The site studied here on ClpS, the Bacteroidota adaptor of the ATP-dependent Clp protease, poses a mixed chemical problem. Its largely helical surface sets greasy side chains right beside acidic ones, so a binder has to cover the former without burying the latter unpartnered.

The target sequence: MNEESGKKELSRQEKGNDDRGWSLILHNDDHHTFDFVIGSLMEVLDHSAEQAEQCAFIAHTKGKCLVKKGHRDALLHQQGELARKGLVVSMKS

The starting binder, a 114-residue nanobody: QVQLVESGGGLVQAGGSLRLSCAASGSTLSDYDTGWYRQAPGKQRELVAAIFRTGSINYADSVKGRFTLSRDNAKNTVYLQMNSLKPEDTAVYYCNVNFPGGYWGQGTQVTVSS

Predicted structure:
Amino acid sequence: MNEESGKKELSRQEKGNDDRGWSLILHNDDHHTFDFVIGSLMEVLDHSAEQAEQCAFIAHTKGKCLVKKGHRDALLHQQGELARKGLVVSMKS
Amino acid sequence: QVQLVESGGGLVQAGGSLRLSCAASGSTLSDYDTGWYRQAPGKQRELVAAIFRTGSINYADSVKGRFTLSRDNAKNTVYLQMNSLKPEDTAVYYCNVNFPGGYWGQGTQVTVSS
Repeated sequence: MNEESGKKELSRQEKGNDDRGWSLILHNDDHHTFDFVIGSLMEVLDHSAEQAEQCAFIAHTKGKCLVKKGHRDALLHQQGELARKGLVVSMKS
Repeated sequence: QVQLVESGGGLVQAGGSLRLSCAASGSTLSDYDTGWYRQAPGKQRELVAAIFRTGSINYADSVKGRFTLSRDNAKNTVYLQMNSLKPEDTAVYYCNVNFPGGYWGQGTQVTVSS
């Protein structure tokens, strides 16, 4: 859908920008060490060490952290990888 | 067996400063992430500052700009410099290695009077 042309149309189809504009959210858990969470974010999401540290810290102190934005299908795959490592992750548009 | 000993707590007036220390034995602190937690009576324990083995430091919003974390590898000790203290900073402060489920010290009481 290369419909972004008209601003009036806004492409309000039911899902908006279904393939883009999605967010992956990491939720706090008290079972994993920060080292494990940081390593998982670096491996699956290609975070730098510093980026993963900040995300893990925010998730722990505030309950959740947005860890990546992107296309729906790519984030669904990454959500699955993180879930298989035991992390609690969700998606939001 | 890793042992952690916090010190430096005490009674201080609002606006004052304290420096907490966490001295370790049985492990080298620079090989681990170290966090400072605090717990006020009747409240859940909360992480307020962390220094990662990379040397990166993160602070909770409630203490940013007032607390400074540092590590002295020669003394195997982590410090928490607490400035501009407020009554809401009153708590027992704990250091923790390999957090959140790792090794804890005994805690040191910080009391900030208004």

Structures and binding outcomes alike were computed, with no experiment behind them. Residues are numbered sequentially along each chain rather than by an antibody scheme, and every edit was to the binder.

## Trial 1: F52H/N58V/Y59V

F52H/N58V/Y59V seemed, in the prediction, to hurt binding badly. All three positions lie in CDR2. Phe52 had rested against the target's Phe34, Ile38 and Glu53, and Asn58 against its Gln54 and Phe57, while Tyr59 only grazed Phe57. The variant had no reliable docked structure. A smaller, more polar histidine may suit that greasy patch poorly, but the valines could share the blame.

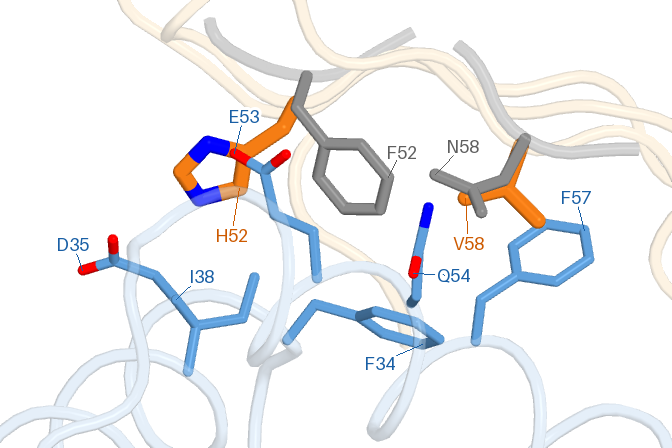
F52H/N58V near the target's Phe34, Ile38, Glu53 and Phe57, with old side chains gray, new ones orange and target residues blue. Throughout, dashed lines are the polar contacts of just the one model drawn; some don't hold up in repeat predictions, and the text doesn't count them.

## Trial 2: F52W/N58H

Once F52W/N58H was introduced, the predicted interaction weakened sharply. No trustworthy pose emerged, so the new contacts are unknown. Tryptophan is aromatic like phenylalanine but bulkier, and histidine is larger than asparagine, so crowding at either position is plausible.

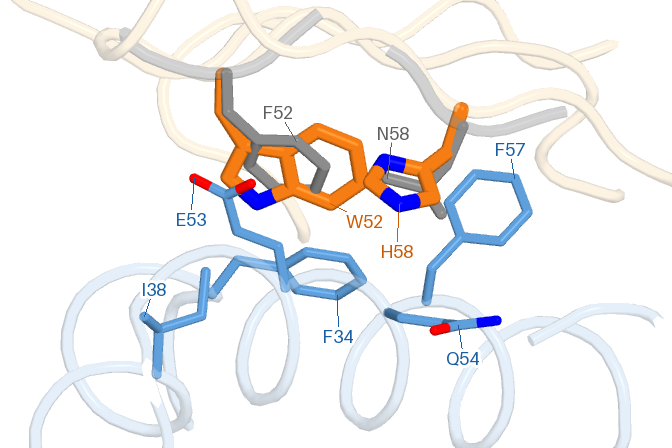
F52W/N58H beside the target's Phe34, Ile38, Gln54 and Phe57.

## Trial 3: N58A/Y59I

Carrying N58A/Y59I, the binder formed a stronger predicted interaction than the starting design, and both edits were kept. Ala58 gave up contact with the target's Gln54 but stayed against Phe57, which Ile59, like the tyrosine, scarcely reached. Nearby, the binder's Ile57 gained a backbone hydrogen bond to Gln54, and its Ala60 met Phe57. The strand may have settled closer to the target.

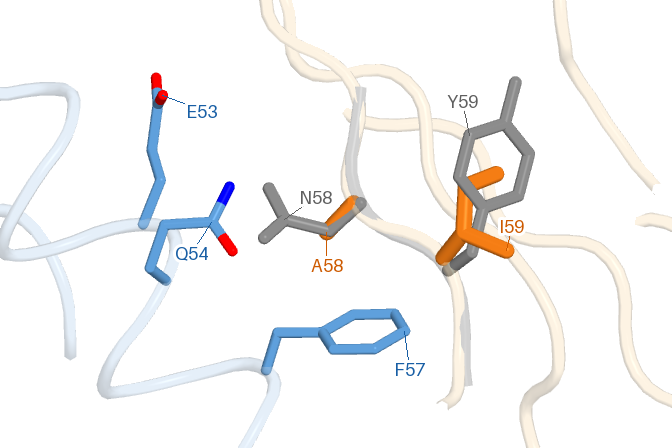
N58A/Y59I with the target's Glu53, Gln54 and Phe57.

## Trial 4: D33Q/F99D

D33Q/F99D was predicted to make the binder less potent than the best design so far. In CDR1, Gln33 leaned on the target's Phe34, which Asp33 had only brushed. In CDR3, Asp99 was as marginal at the target's Thr33 as Phe99 had become. The binder's Phe52 gained contact with the target's Phe57, but framework Tyr37 lost its hydrogen bond to the target's His60. These shifts do not clearly explain the decline.

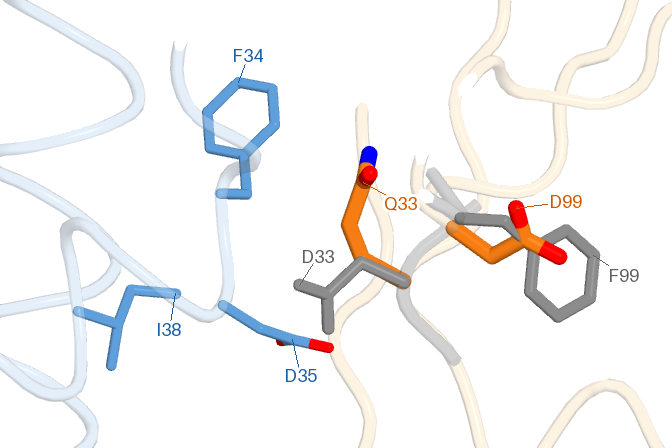
D33Q/F99D with the target's Phe34, Asp35 and Ile38.

## Trial 5: S56L/N98L/F99D

S56L/N98L/F99D seemed to help predicted binding, and all three edits were carried forward. Leu56 traded serine's hydrogen bond to the target's Glu53 for packing along Glu50, Glu53 and Gln54. Leu98 reached the target's Phe34, whereas Asn98 had hardly engaged the surface.

This time Asp99 sat against the target's Thr33 and Phe34 and hydrogen-bonded to the backbone of Phe34 and Asp35. Backbone NH groups at the start of a helix are good partners for a carboxylate, which may have offset the like charge of Asp35. The Tyr37 hydrogen bond vanished here too, so it was apparently dispensable.

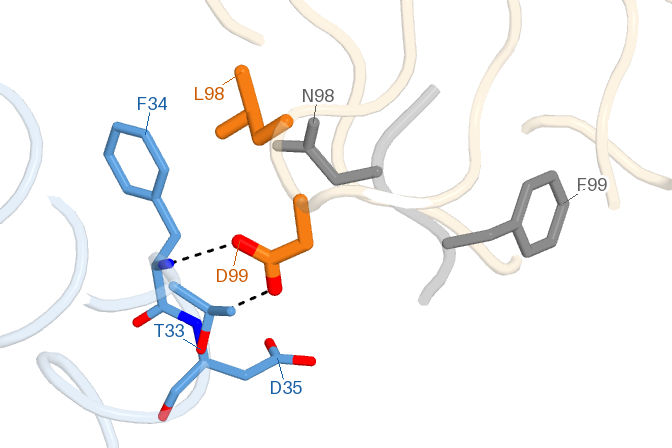
F99D/N98L next to the target's Thr33, Phe34 and Asp35.

## Trial 6: A50V/D99S

With A50V/D99S in place, the modelled interaction weakened. Val50, in CDR2, touched the target's Phe57 just as alanine had, though framework Leu47 lost contact with the target's Thr61. Ser99 made none of aspartate's backbone hydrogen bonds and only skimmed the target's Asp35. Losing that anchor is a likely cause, although the larger valine may have contributed.

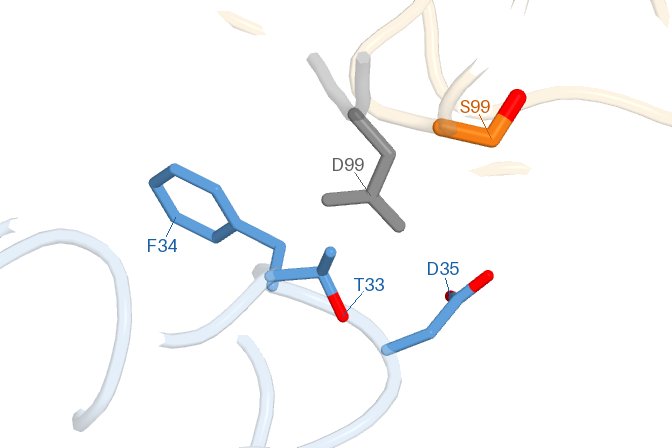
D99S near the target's Thr33, Phe34 and Asp35.

## Trial 7: F52K/L98E

Carrying F52K/L98E, the binder had a far weaker predicted interaction than the best design so far, and it could not be placed with confidence. Phe52 had been lying against the target's Ile38, Glu53 and Phe57, and Leu98 against its Phe34. Both edits put charges where hydrophobic side chains had covered largely greasy surface, which probably carried a heavy cost in shedding water.

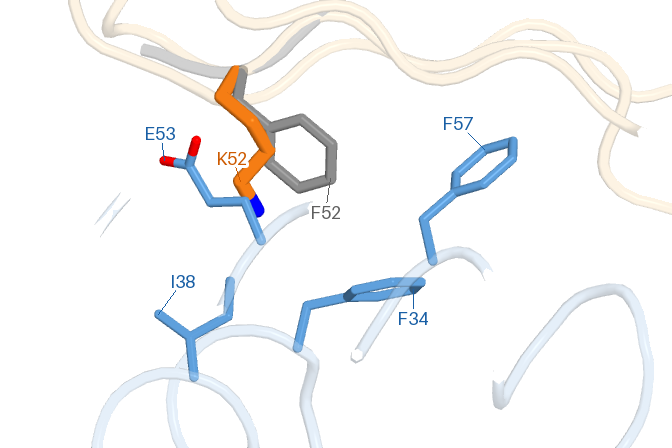
F52K among the target's Phe34, Ile38, Glu53 and Phe57.

## Trial 8: L56I/D99E

L56I/D99E left the binder less potent in the prediction than the best design so far. Ile56 still met the target's Glu50 and Glu53 but no longer Gln54, although the binder's Ile57 regained its backbone bond there. Glu99 remained near the target's negative Asp35 while losing the backbone hydrogen bonds. One extra methylene may have preserved the repulsion and removed what compensated for it.

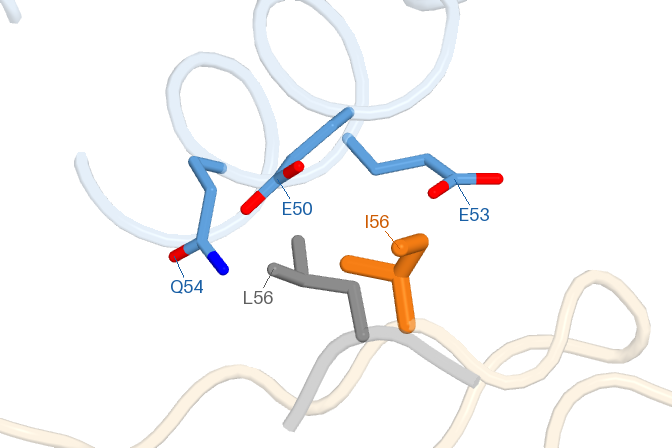
L56I alongside the target's Glu50, Glu53 and Gln54.

## Trial 9: D33Q/I59Y/P100G

D33Q/I59Y/P100G appeared to help binding in the model, and this became the best design so far. Asp33 had sat close to the target's acidic Asp35 and Glu53, whereas neutral Gln33 hydrogen-bonded to Asp35. The restored Tyr59 remained peripheral, and neither proline nor glycine at CDR3 position 100 held a lasting contact. The binder's Phe52 recovered the target's Phe34, and its Thr54 gained contact with Ala49 and a backbone hydrogen bond to Glu53.

Relief of charge repulsion is an appealing explanation, but D33Q was not tested alone. Both it and F99D had been in the losing fourth trial, so their surroundings seem to matter.

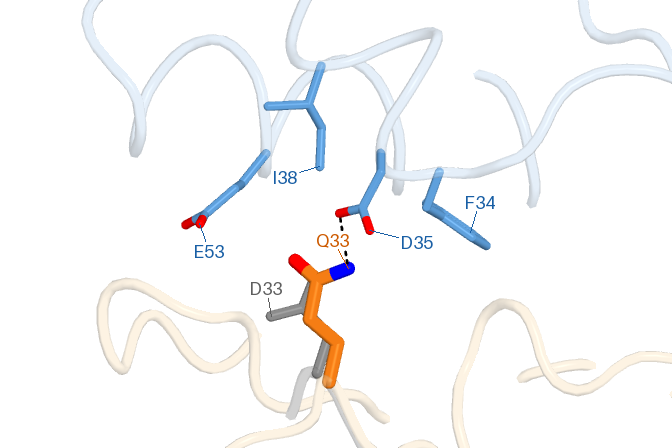
D33Q with the target's Phe34, Asp35, Ile38 and Glu53.

## Trial 10: Q33K/A50N/D99F

Once Q33K/A50N/D99F was introduced, predicted binding fell steeply, leaving no dependable pose. Lysine might seem a natural partner for the target's Asp35, but any benefit was hidden. Asn50 put a polar group where alanine had met the target's Phe57, and Phe99 had no side-chain acceptor to replace aspartate's hydrogen bonds.

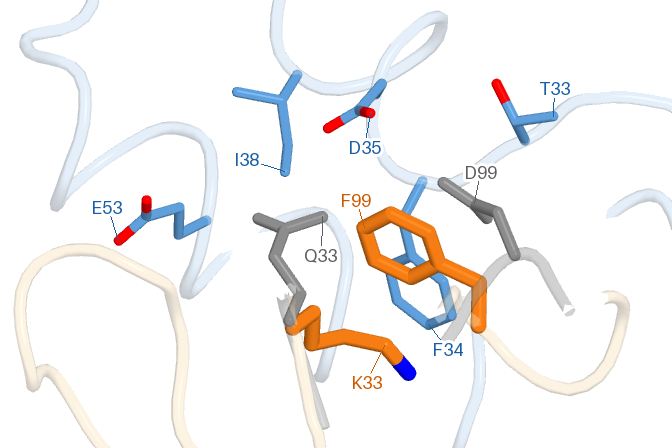
D99F/Q33K near the target's Thr33, Phe34, Asp35 and Glu53.

## Trial 11: F52Y/L56F

Carrying F52Y/L56F, the binder made a much weaker modelled interaction than the best design so far. Tyr52 kept the target's Ile38 and Glu53 and hydrogen-bonded to the Glu53 backbone, but lost Phe34 and Phe57. Phe56 spread over the target's Glu50, Glu53 and Gln54. The binder's Thr54 meanwhile lost Ala49, Glu50 and its backbone bond to Glu53. The added hydroxyl, the new ring or both may have shifted CDR2 out of position.

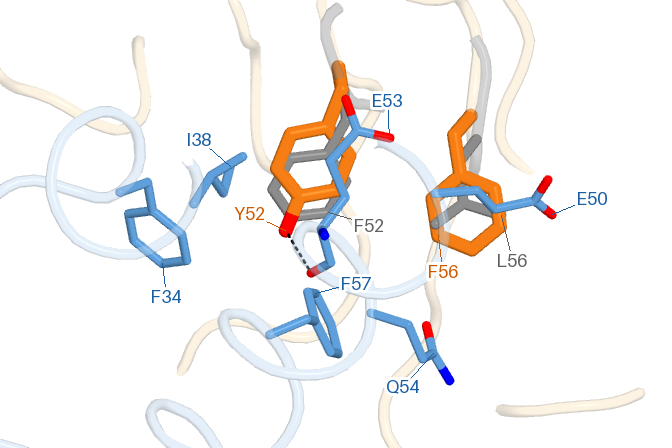
F52Y/L56F with the target's Phe34, Ile38, Glu53, Gln54 and Phe57.

## Trial 12: F52N/Y59H/D99G

F52N/Y59H/D99G was predicted to render the binder far less potent than the best design so far. No convincing complex was obtained. Tyr59 had contributed little direct contact, so suspicion falls on the other edits. Asparagine offers little cover for the target's Phe34, Ile38 and Phe57, and glycine has no side chain to bond with the target's backbone.

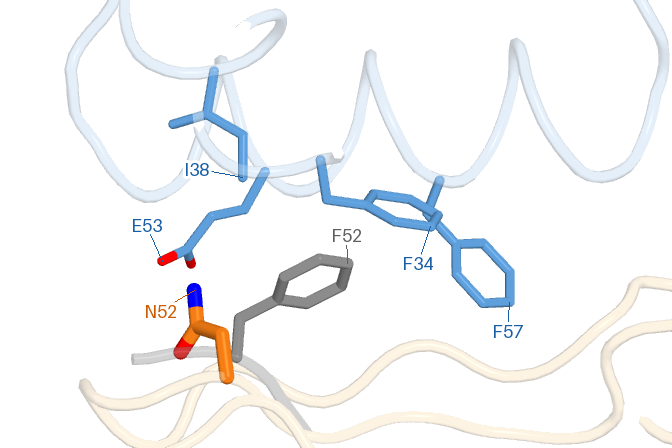
F52N facing the target's Phe34, Ile38, Glu53 and Phe57.

## Trial 13: F52P/R53A/A58T

F52P/R53A/A58T seemed very damaging to predicted binding, and the binder's placement became uncertain. Proline removed the aromatic ring and may have distorted CDR2. R53A eliminated the arginine that formed a salt bridge with the target's Asp35, while Thr58 brought a branched, polar side chain next to its Phe57. Their separate costs are unknown.

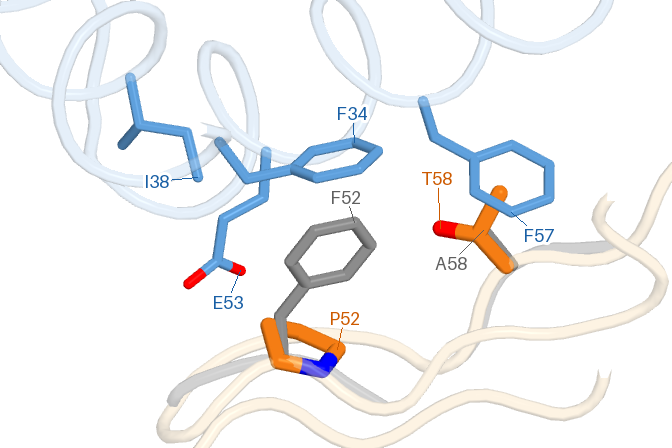
F52P/A58T near the target's Phe34, Ile38, Glu53 and Phe57.

## Trial 14: F52Y/R53A/T54S

After F52Y/R53A/T54S, the computed interaction weakened drastically, again without a credible pose. Besides adding a hydroxyl at position 52 and removing the salt bridge, these edits trimmed Thr54, which had nestled against the target's Ala49, Glu50 and Glu53 and hydrogen-bonded to Glu53. Serine keeps the hydroxyl but lacks the methyl group that probably helped that fit.

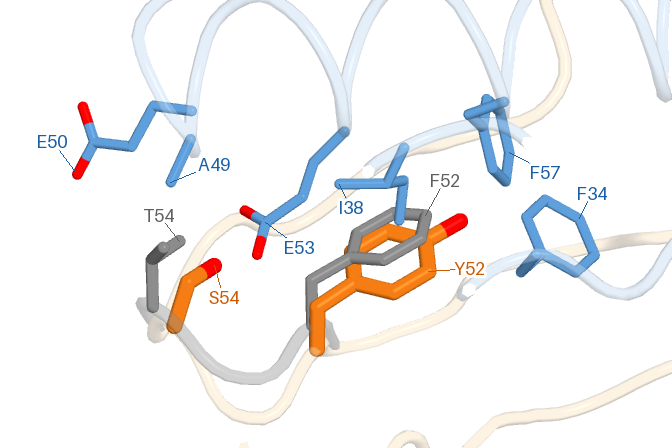
F52Y/T54S with the target's Phe34, Ile38, Ala49, Glu50 and Glu53.

## Trial 15: L56S/A58N

Carrying L56S/A58N, the binder roughly matched the best design so far in predicted binding, and the edits were not kept. Both restored starting residues. Ser56 exchanged leucine's packing on the target's Glu53 and Gln54 for a hydrogen bond to Glu53, and Asn58 touched Gln54 as well as Phe57. Although Leu56 and Ala58 had each arrived in a winning trial, the pair was apparently not essential in this setting.

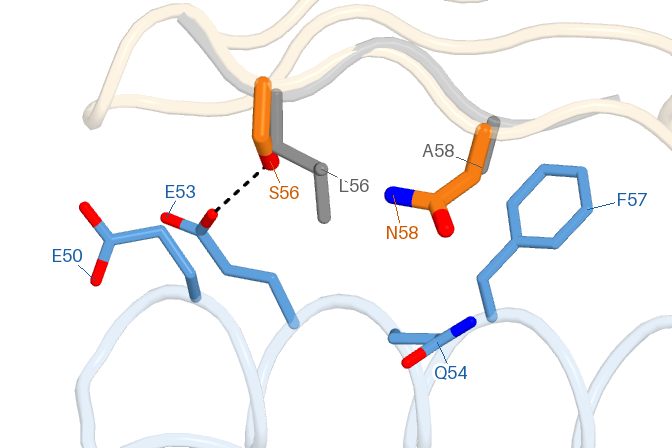
L56S/A58N beside the target's Glu50, Glu53, Gln54 and Phe57.

## Trial 16: F52N/Y59F/D99S

F52N/Y59F/D99S made the binder much less potent than the best design so far, according to the prediction, and yielded no reliable structure. Y59F was a mild edit at a peripheral position. The likelier causes were the loss of Phe52's hydrophobic contacts and of Asp99's bonds to the target's backbone, which serine had failed to replace in the sixth trial.

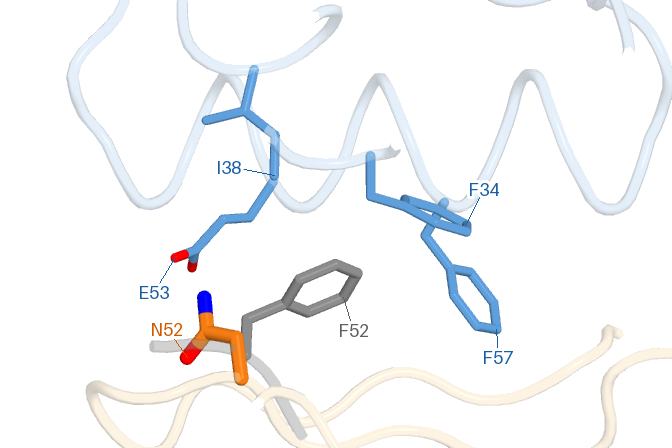
F52N amid the target's Phe34, Ile38, Glu53 and Phe57.

## What the target wants

The best design overall came from the ninth trial and differed from the start by D33Q/S56L/N58A/N98L/F99D/P100G. Its predicted binding was far better than the starting design's, and its interface was modelled with confidence.

The final sequence: QVQLVESGGGLVQAGGSLRLSCAASGSTLSDYQTGWYRQAPGKQRELVAAIFRTGLIAYADSVKGRFTLSRDNAKNTVYLQMNSLKPEDTAVYYCNVLDGGGYWGQGTQVTVSS

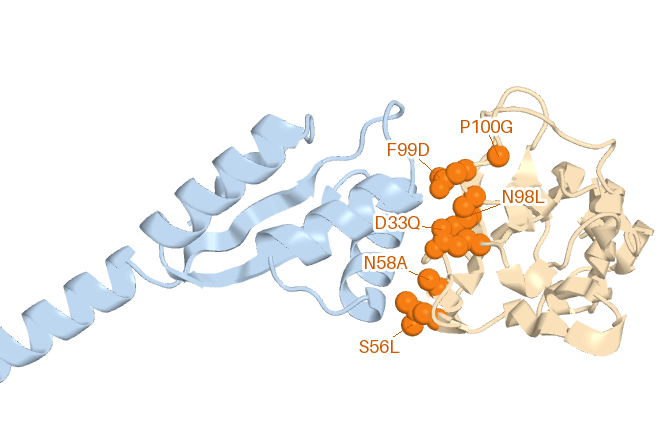
The whole final complex, with the target pale blue, the binder pale orange and side chains that differ from the start as orange spheres.

The predictions favor hydrophobic cover for the target's Phe34, Ile38 and Phe57. The binder's Phe52 reached all three, and every variant replacing it fared far worse, though each carried other edits too. Leu98 added cover on Phe34, Ala50 sat against Phe57, and framework Leu47 spanned both rings along with His60 and Thr61.

Around that core, they favor well-placed polar partners: the binder's Gln33 and Arg53 for the target's Asp35, Thr54 for Glu53, and framework Asp61 for Lys62. At position 99 they favor aspartate, provided it reaches the backbone of the target's Phe34 and Asp35. Positions 56 and 58 look more forgiving, accepting leucine with alanine or serine with asparagine.

The predictions argue against replacing Phe52, even with another aromatic, against charged or polar groups over the greasy patch, and against acids that approach Asp35 without hydrogen bonds to compensate.